Target, a Death-on-curing family protein from bacteria: MSEIVWLTSDLVQAIHAQQLKLFGGPPGLRDEGALESALGRPINRAGSGEPDLAVLTAAYAFGIAKNHPFVDGNKRAALLAFVTFLGLNEIDFFVAEAEAVLMIRGLAADQIDESGFTRWIRDNWPKT

Starting antibody Fv: VH: QVQLQESGPGLVKPSETLSLTCTVSGFSLSYWDVHWVRQAPGKGLEWLGVIDDNGSTTYNTPFTSRLTISVDTSKNQFSLKLSSVTAADTAVYYCAREKTYYFDHWGQGTLVTVSS VL: EIVLTQSPDFQSVTPKEKVTITCRASQSVDFNVHWYQQKPDQSPKLLIKHASLLVSGIPSRFSGSGSGTDFTLTINSLEAEDAATYYCQQSKSDLPTFGQGTKLEIK

Structure prediction before any mutation:
Amino acid sequence: MSEIVWLTSDLVQAIHAQQLKLFGGPPGLRDEGALESALGRPINRAGSGEPDLAVLTAAYAFGIAKNHPFVDGNKRAALLAFVTFLGLNEIDFFVAEAEAVLMIRGLAADQIDESGFTRWIRDNWPKT
Amino acid sequence: QVQLQESGPGLVKPSETLSLTCTVSGFSLSYWDVHWVRQAPGKGLEWLGVIDDNGSTTYNTPFTSRLTISVDTSKNQFSLKLSSVTAADTAVYYCAREKTYYFDHWGQGTLVTVSS
Amino acid sequence: EIVLTQSPDFQSVTPKEKVTITCRASQSVDFNVHWYQQKPDQSPKLLIKHASLLVSGIPSRFSGSGSGTDFTLTINSLEAEDAATYYCQQSKSDLPTFGQGTKLEIK
Repeated sequence: MSEIVWLTSDLVQAIHAQQLKLFGGPPGLRDEGALESALGRPINRAGSGEPDLAVLTAAYAFGIAKNHPFVDGNKRAALLAFVTFLGLNEIDFFVAEAEAVLMIRGLAADQIDESGFTRWIRDNWPKT
Repeated sequence: QVQLQESGPGLVKPSETLSLTCTVSGFSLSYWDVHWVRQAPGKGLEWLGVIDDNGSTTYNTPFTSRLTISVDTSKNQFSLKLSSVTAADTAVYYCAREKTYYFDHWGQGTLVTVSS
Repeated sequence: EIVLTQSPDFQSVTPKEKVTITCRASQSVDFNVHWYQQKPDQSPKLLIKHASLLVSGIPSRFSGSGSGTDFTLTINSLEAEDAATYYCQQSKSDLPTFGQGTKLEIK
């Protein structure tokens, strides 16, 4: 039960900073409370009895993409965060980058809801 | 390797029941939805229905009174029954696996002719 | 029910030319449109998923675009083997539907 490895604020900020080094854009956290809210979303769901990692992963992606905690690079931060969360929990999630970008953009634009994003994660869950 | 294969009789008399089986391999029926789609000769694709992993069925509106879809997990098979057939039901029948709103794998199809 | 209307129904085309097929939805389907190729006596083959994502193994001459109600499949430099019928499909609603098809023949 307590084996889930959660993302920390420091880790997500480090991921965000690293992707800015590679792809450019203004640095910085726009709203610290927005980031804390985004990172709390999956923890609160697990605390309410949700055991499914795909649901918790979608909650991370939704929170970061929708709350917009950074000055720039929020969609890429959301993408890297959810993949990192899966990796920390030993789920080797692999899809083409263009597909992951499309799904994150869809989530941010309300073209896919959180449950549809969850289905997408599950449909691409590694076999084994 | 993901594979789907339709089978059943090629000829059915009017007013009788058309019965088909889709045999699958390379994936778990517990995690994947398989749909039925048909194509009348020279015509387009027509979605028929699906059974989900909870056993709930959804049928295309014109078929709700005649169509039954079922699954037998012990045989890795999905089944379709279409009652009271007419010549309008002559078609190639496909089963297809859904992945996130699209059909990523299709069976080869089986032609069913309804003829007196 | 969401109706998908393709244009044209039929087109006779010359190799190496650019071909464009359109699909119009009766209401917004966001990016939930997928394209299939069907050759005579064969089952449909997925080409493009989610409006614009090329499926692995499909030649790069195929591309897709659009969102909302208007979608396009493009074949940039047509090859003889591309003679087939093309279908768009949506799953925004609980009831998947297909376009009526666009048949391409080689001149």

The site consisted of two helical stretches of the target, one bearing A98, E99, L102, M103 and G106 and the other R119, W120 and D123, with Q111 and I112 in a loop between them. In the starting design, VL covered the first stretch and the loop, while CDR-H3 of VH met the second. Antibody residues are marked VH or VL, and numbering is sequential along each chain. All structures and binding outcomes are computational predictions, and none has been measured.

The first mutant, VH E98D, ranked far lower than the starting design. VH E98, in CDR-H3, had formed a salt bridge with target R119. Aspartate keeps the negative charge but is one methylene shorter, so it may have lacked the reach. The mutant could not be placed reliably on the target, which left its contacts unknown.

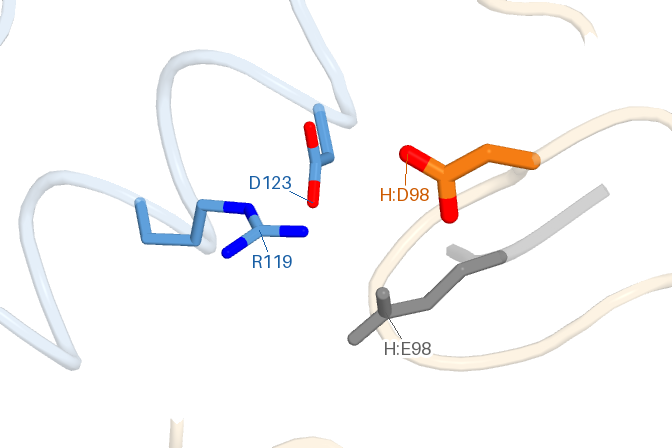
VH E98D near target R119 and D123, with the old side chain in gray, the new one in orange and target residues in blue. These views use one predicted model apiece and draw its polar contacts as dashes; the text follows the consensus of the predictions, so the two can differ.

VL K49N was predicted to impair binding severely relative to the start. Although a framework residue, VL K49 had made a salt bridge with target E99. No dependable complex emerged with asparagine, which is shorter and neutral and probably could not replace that attraction.

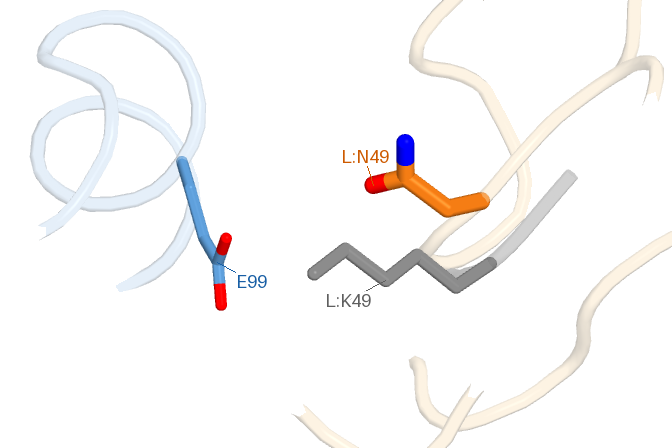
VL K49N beside target E99.

With VL L53K, computed binding fell far below that of the start. This CDR-L2 leucine had rested against target A98, E99 and L102, and the mutant's position was uncertain. Lysine might seem a partner for target E99, but the result suggested that this partly nonpolar helix surface was better covered by a branched hydrocarbon than by a flexible, charged side chain.

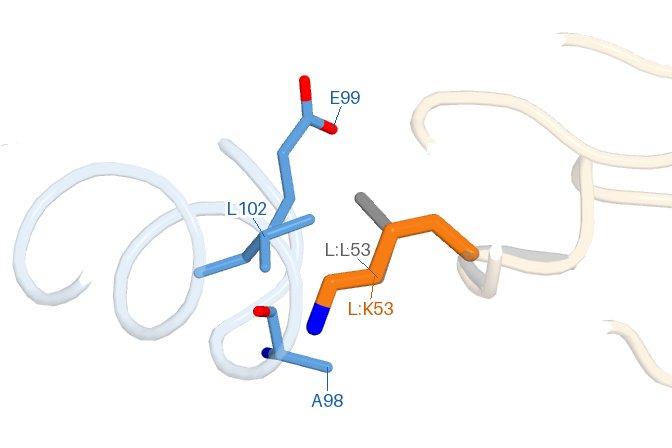
VL L53K laid onto the earlier design's pose, with target A98, E99 and L102.

VL F31N + VL L53V ranked far below the start. VL F31, in CDR-L1, had spanned helix and loop, touching target L102, M103, G106, Q111 and I112. Asparagine removed that aromatic surface, while valine shortened the side chain facing target A98, E99 and L102. Lost nonpolar packing was a plausible cause, but the complex was not modelled with confidence, and the two effects could not be separated.

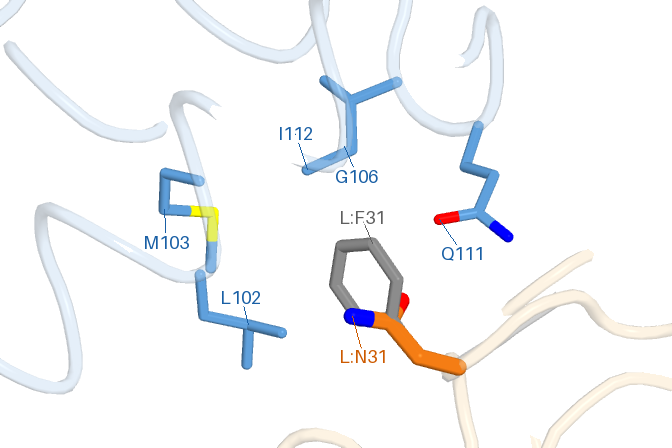
VL F31N superimposed on the earlier pose, with target L102, M103, G106, Q111 and I112.

For VH E98Y + VH T100N, computed binding went down sharply, and the start remained the best design so far. Tyrosine removed the charge that had paired with target R119. VH T100, also in CDR-H3, had lain against target W120 and hydrogen-bonded to target D123 through both backbone and side chain. No trustworthy arrangement was found for the mutant, and either mutation could have been responsible.

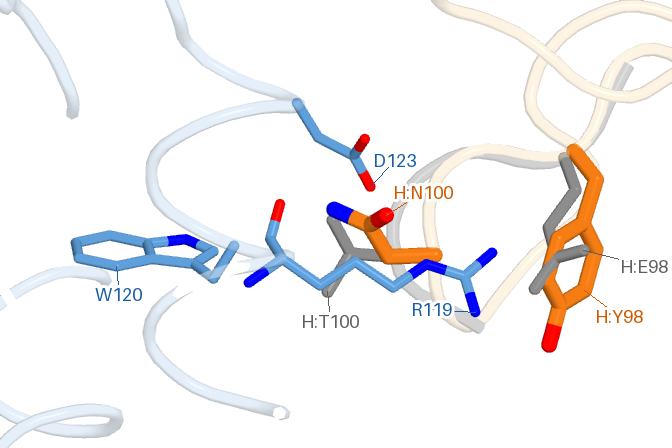
VH E98Y + VH T100N overlaid on the earlier pose, with target R119, W120 and D123.

VH Y31S + VL N32H ranked higher than the start, and both mutations were carried forward. Neither tyrosine nor serine at VH 31, in CDR-H1, made lasting contact with the target. In CDR-L1, VL N32 had made none either, but histidine formed a hydrogen bond to the backbone of target Q111. Its longer reach toward a loop, where backbone groups are often free to bond, offered a likely explanation, although neither mutation was tested alone.

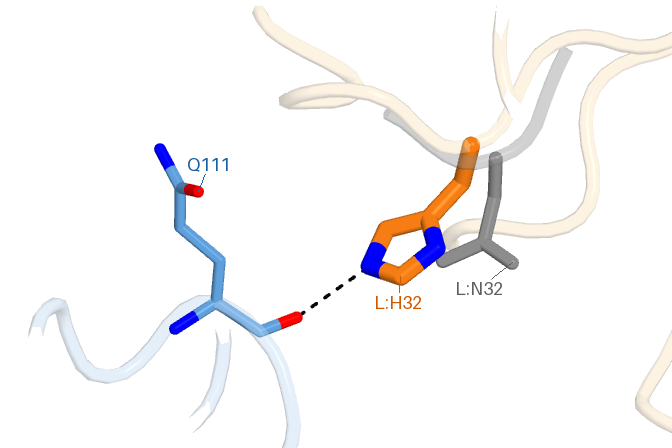
VL N32H next to target Q111.

VH E98D, repeated on this new background, was again predicted to impair binding greatly. Glutamate had still been paired with target R119, and aspartate again gave no reliable complex. The added hydrogen bond in VL evidently did not make the shorter acid tolerable.

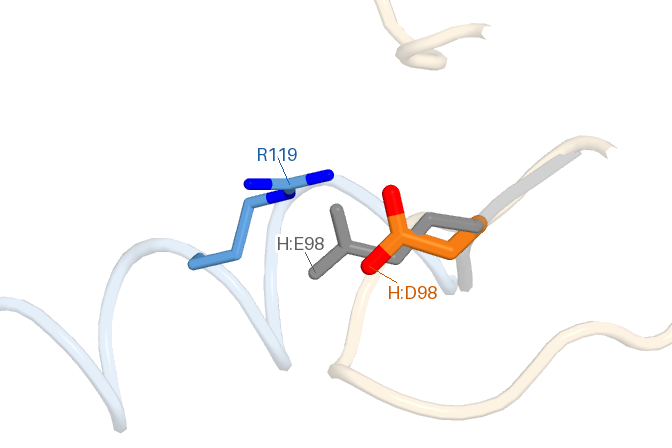
VH E98D laid onto the earlier pose, with target R119.

VH T100D ranked far lower than the best design so far. The threonine had touched target W120 and hydrogen-bonded to target D123, whereas the mutant's contacts could not be established. Aspartate would set one negative charge beside another and remove a methyl group near the tryptophan, so repulsion and poorer packing may both have contributed.

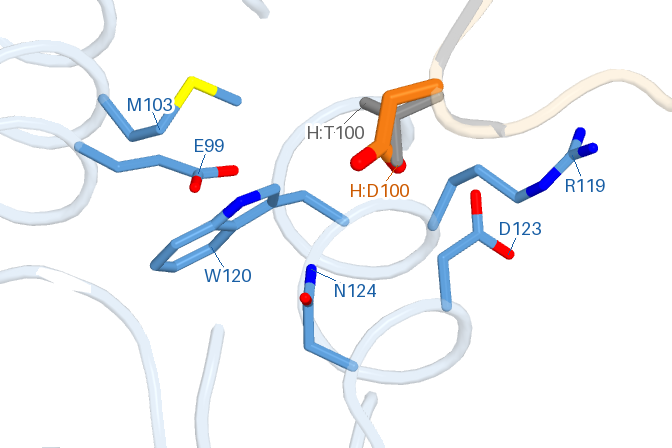
VH T100D superimposed on the earlier pose, with target residues including W120 and D123.

With VH T100S, computed binding also went down, though less steeply. Serine kept both the backbone and side-chain hydrogen bonds to target D123 but lost the contact with target W120. Because serine is threonine without the methyl group, this suggested that the position used a small nonpolar surface as well as a hydroxyl.

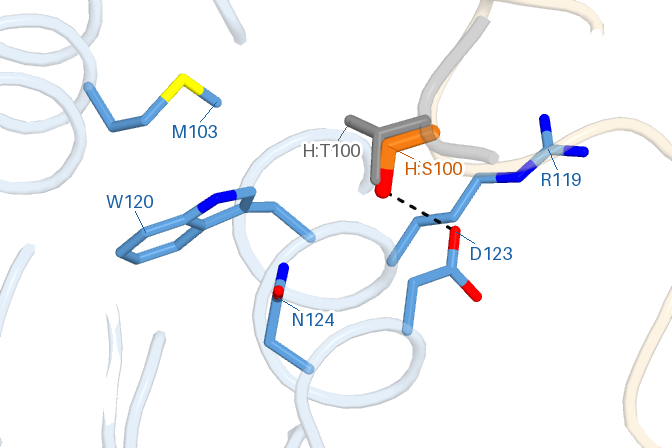
VH T100S among target M103, R119, W120, D123 and N124.

VL P96W was predicted to improve binding and joined the best design so far. Neither proline nor tryptophan at this CDR-L3 position touched the target consistently, so the contacts did not explain the gain. An indirect effect on loop shape or on the pairing of VH with VL was possible.

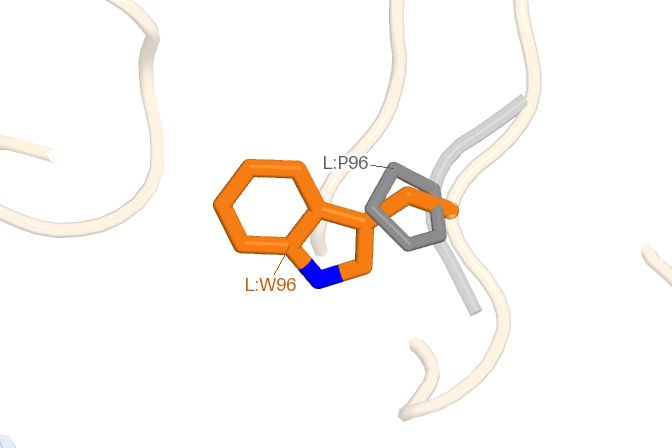
VL P96W, with no target residue close enough to be drawn.

With VL H50Y, computed binding went up, and the mutation was retained. Tyrosine in this CDR-L2 position lay against target L102 and M103, as histidine had, and elsewhere VH Y101 gained a contact with target I112. The larger, more hydrophobic ring may have suited the leucine and methionine better, and the new CDR-H3 contact may also have helped.

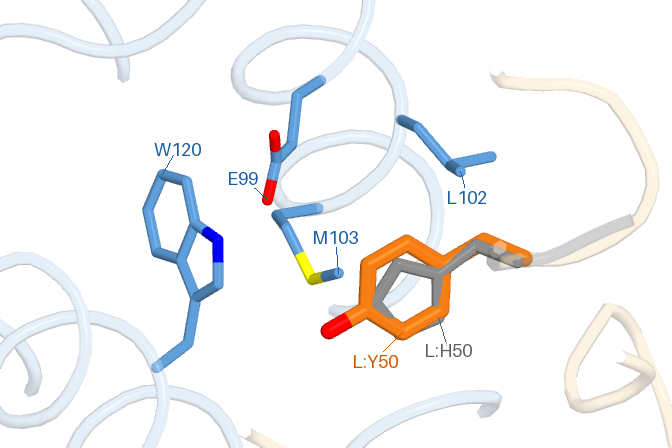
VL H50Y with target E99, L102, M103 and W120.

VL H32F ranked about level with the best design so far and was not adopted. The hydrogen bond to the backbone of target Q111 gave way to packing against target Q111 and I112. Nonpolar contact apparently made up for the lost polar one, so this part of the loop seemed to accept either ring.

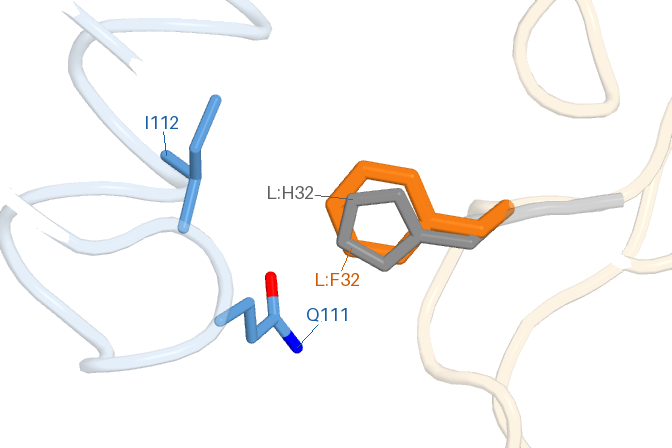
VL H32F beside target Q111 and I112.

VL H32F + VL Y50H ranked lower than the best design so far. VL F32 lacked the backbone hydrogen bond and this time touched only target Q111, while VL H50 kept target L102 but lost target M103. Since VL H32F alone had made little difference, the decline pointed to the loss of tyrosine, in agreement with the earlier result for VL H50Y.

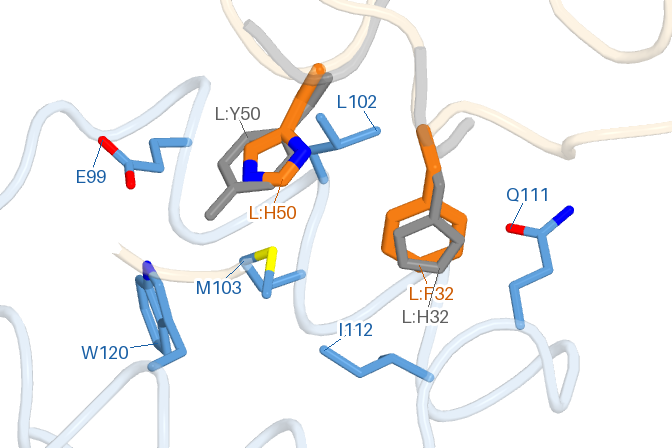
VL H32F + VL Y50H with target residues including L102, M103, Q111 and I112.

VH T100N + VL Y50W was predicted to impair binding severely. It replaced both the threonine that engaged target W120 and D123 and the tyrosine that covered target L102 and M103, and no convincing binding orientation remained. Tryptophan might have been too bulky, but this pair could not show how it would fare alone.

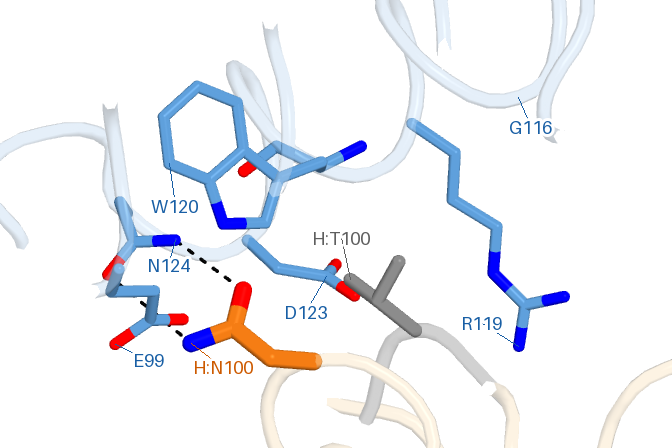
VH T100N from the double mutant, near target R119, W120, D123 and N124.

VH T100N alone ranked far below the best design so far. The complex was too uncertain to show whether the contacts with target W120 and D123 survived. Asparagine can form hydrogen bonds, but its longer, planar amide probably could not mimic the compact hydroxyl and methyl of threonine. This mutation could therefore have accounted for both double mutants that contained it, leaving the effects of VH E98Y and VL Y50W unresolved.

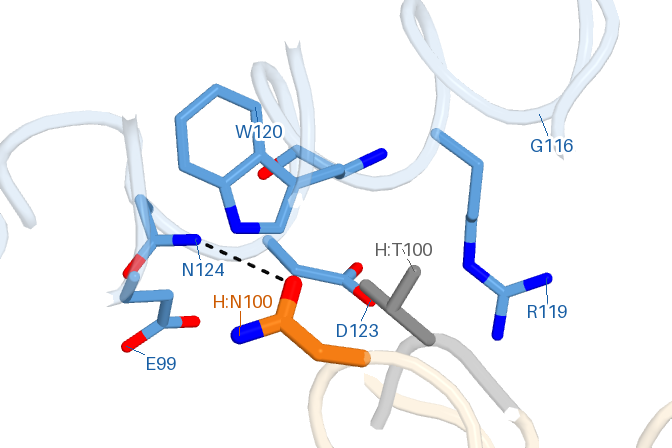
VH T100N as a single mutation, with target residues including R119, W120, D123 and N124.

The best design overall carried VH Y31S + VL N32H + VL H50Y + VL P96W, ranked far higher than the start and had a confidently predicted interface: VH: QVQLQESGPGLVKPSETLSLTCTVSGFSLSSWDVHWVRQAPGKGLEWLGVIDDNGSTTYNTPFTSRLTISVDTSKNQFSLKLSSVTAADTAVYYCAREKTYYFDHWGQGTLVTVSS VL: EIVLTQSPDFQSVTPKEKVTITCRASQSVDFHVHWYQQKPDQSPKLLIKYASLLVSGIPSRFSGSGSGTDFTLTINSLEAEDAATYYCQQSKSDLWTFGQGTKLEIK

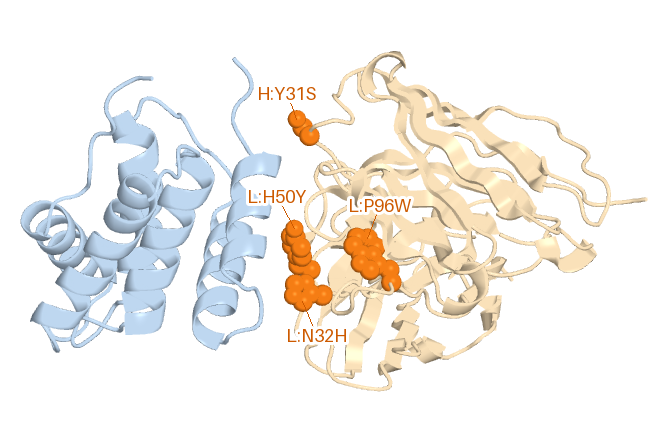
The whole final complex, with the target in pale blue, the antibody in pale orange and side chains that differ from the start as orange spheres.

Taken together, the predictions favored nonpolar cover for the target helix around L102 and M103, supplied by an aromatic VL F31, tyrosine in preference to histidine at VL 50, and leucine at VL 53. Beside this patch they favored the positive VL K49 opposite target E99. At the target loop, VL D30 and VL F31 touched Q111 and VH Y101 touched I112, while VL 32 did about equally well with a hydrogen-bonding histidine or a nonpolar phenylalanine. Tryptophan was preferred to proline at VL 96 despite making no steady contact.

On the other helical stretch, the predictions favored threonine at VH 100, which served both target W120 and D123, with VH W32 and VH K99 also against target D123 and VH K99 hydrogen-bonded to target N124. Target R119 was paired with an acidic side chain, VH E98 in the earlier designs and VH D33 in the final one. The changes to avoid were shortening VH E98 to aspartate, replacing VL K49 with a neutral asparagine, putting lysine at VL 53, shrinking VL F31 and VL L53 together, and exchanging VH T100 for aspartate, asparagine or even serine.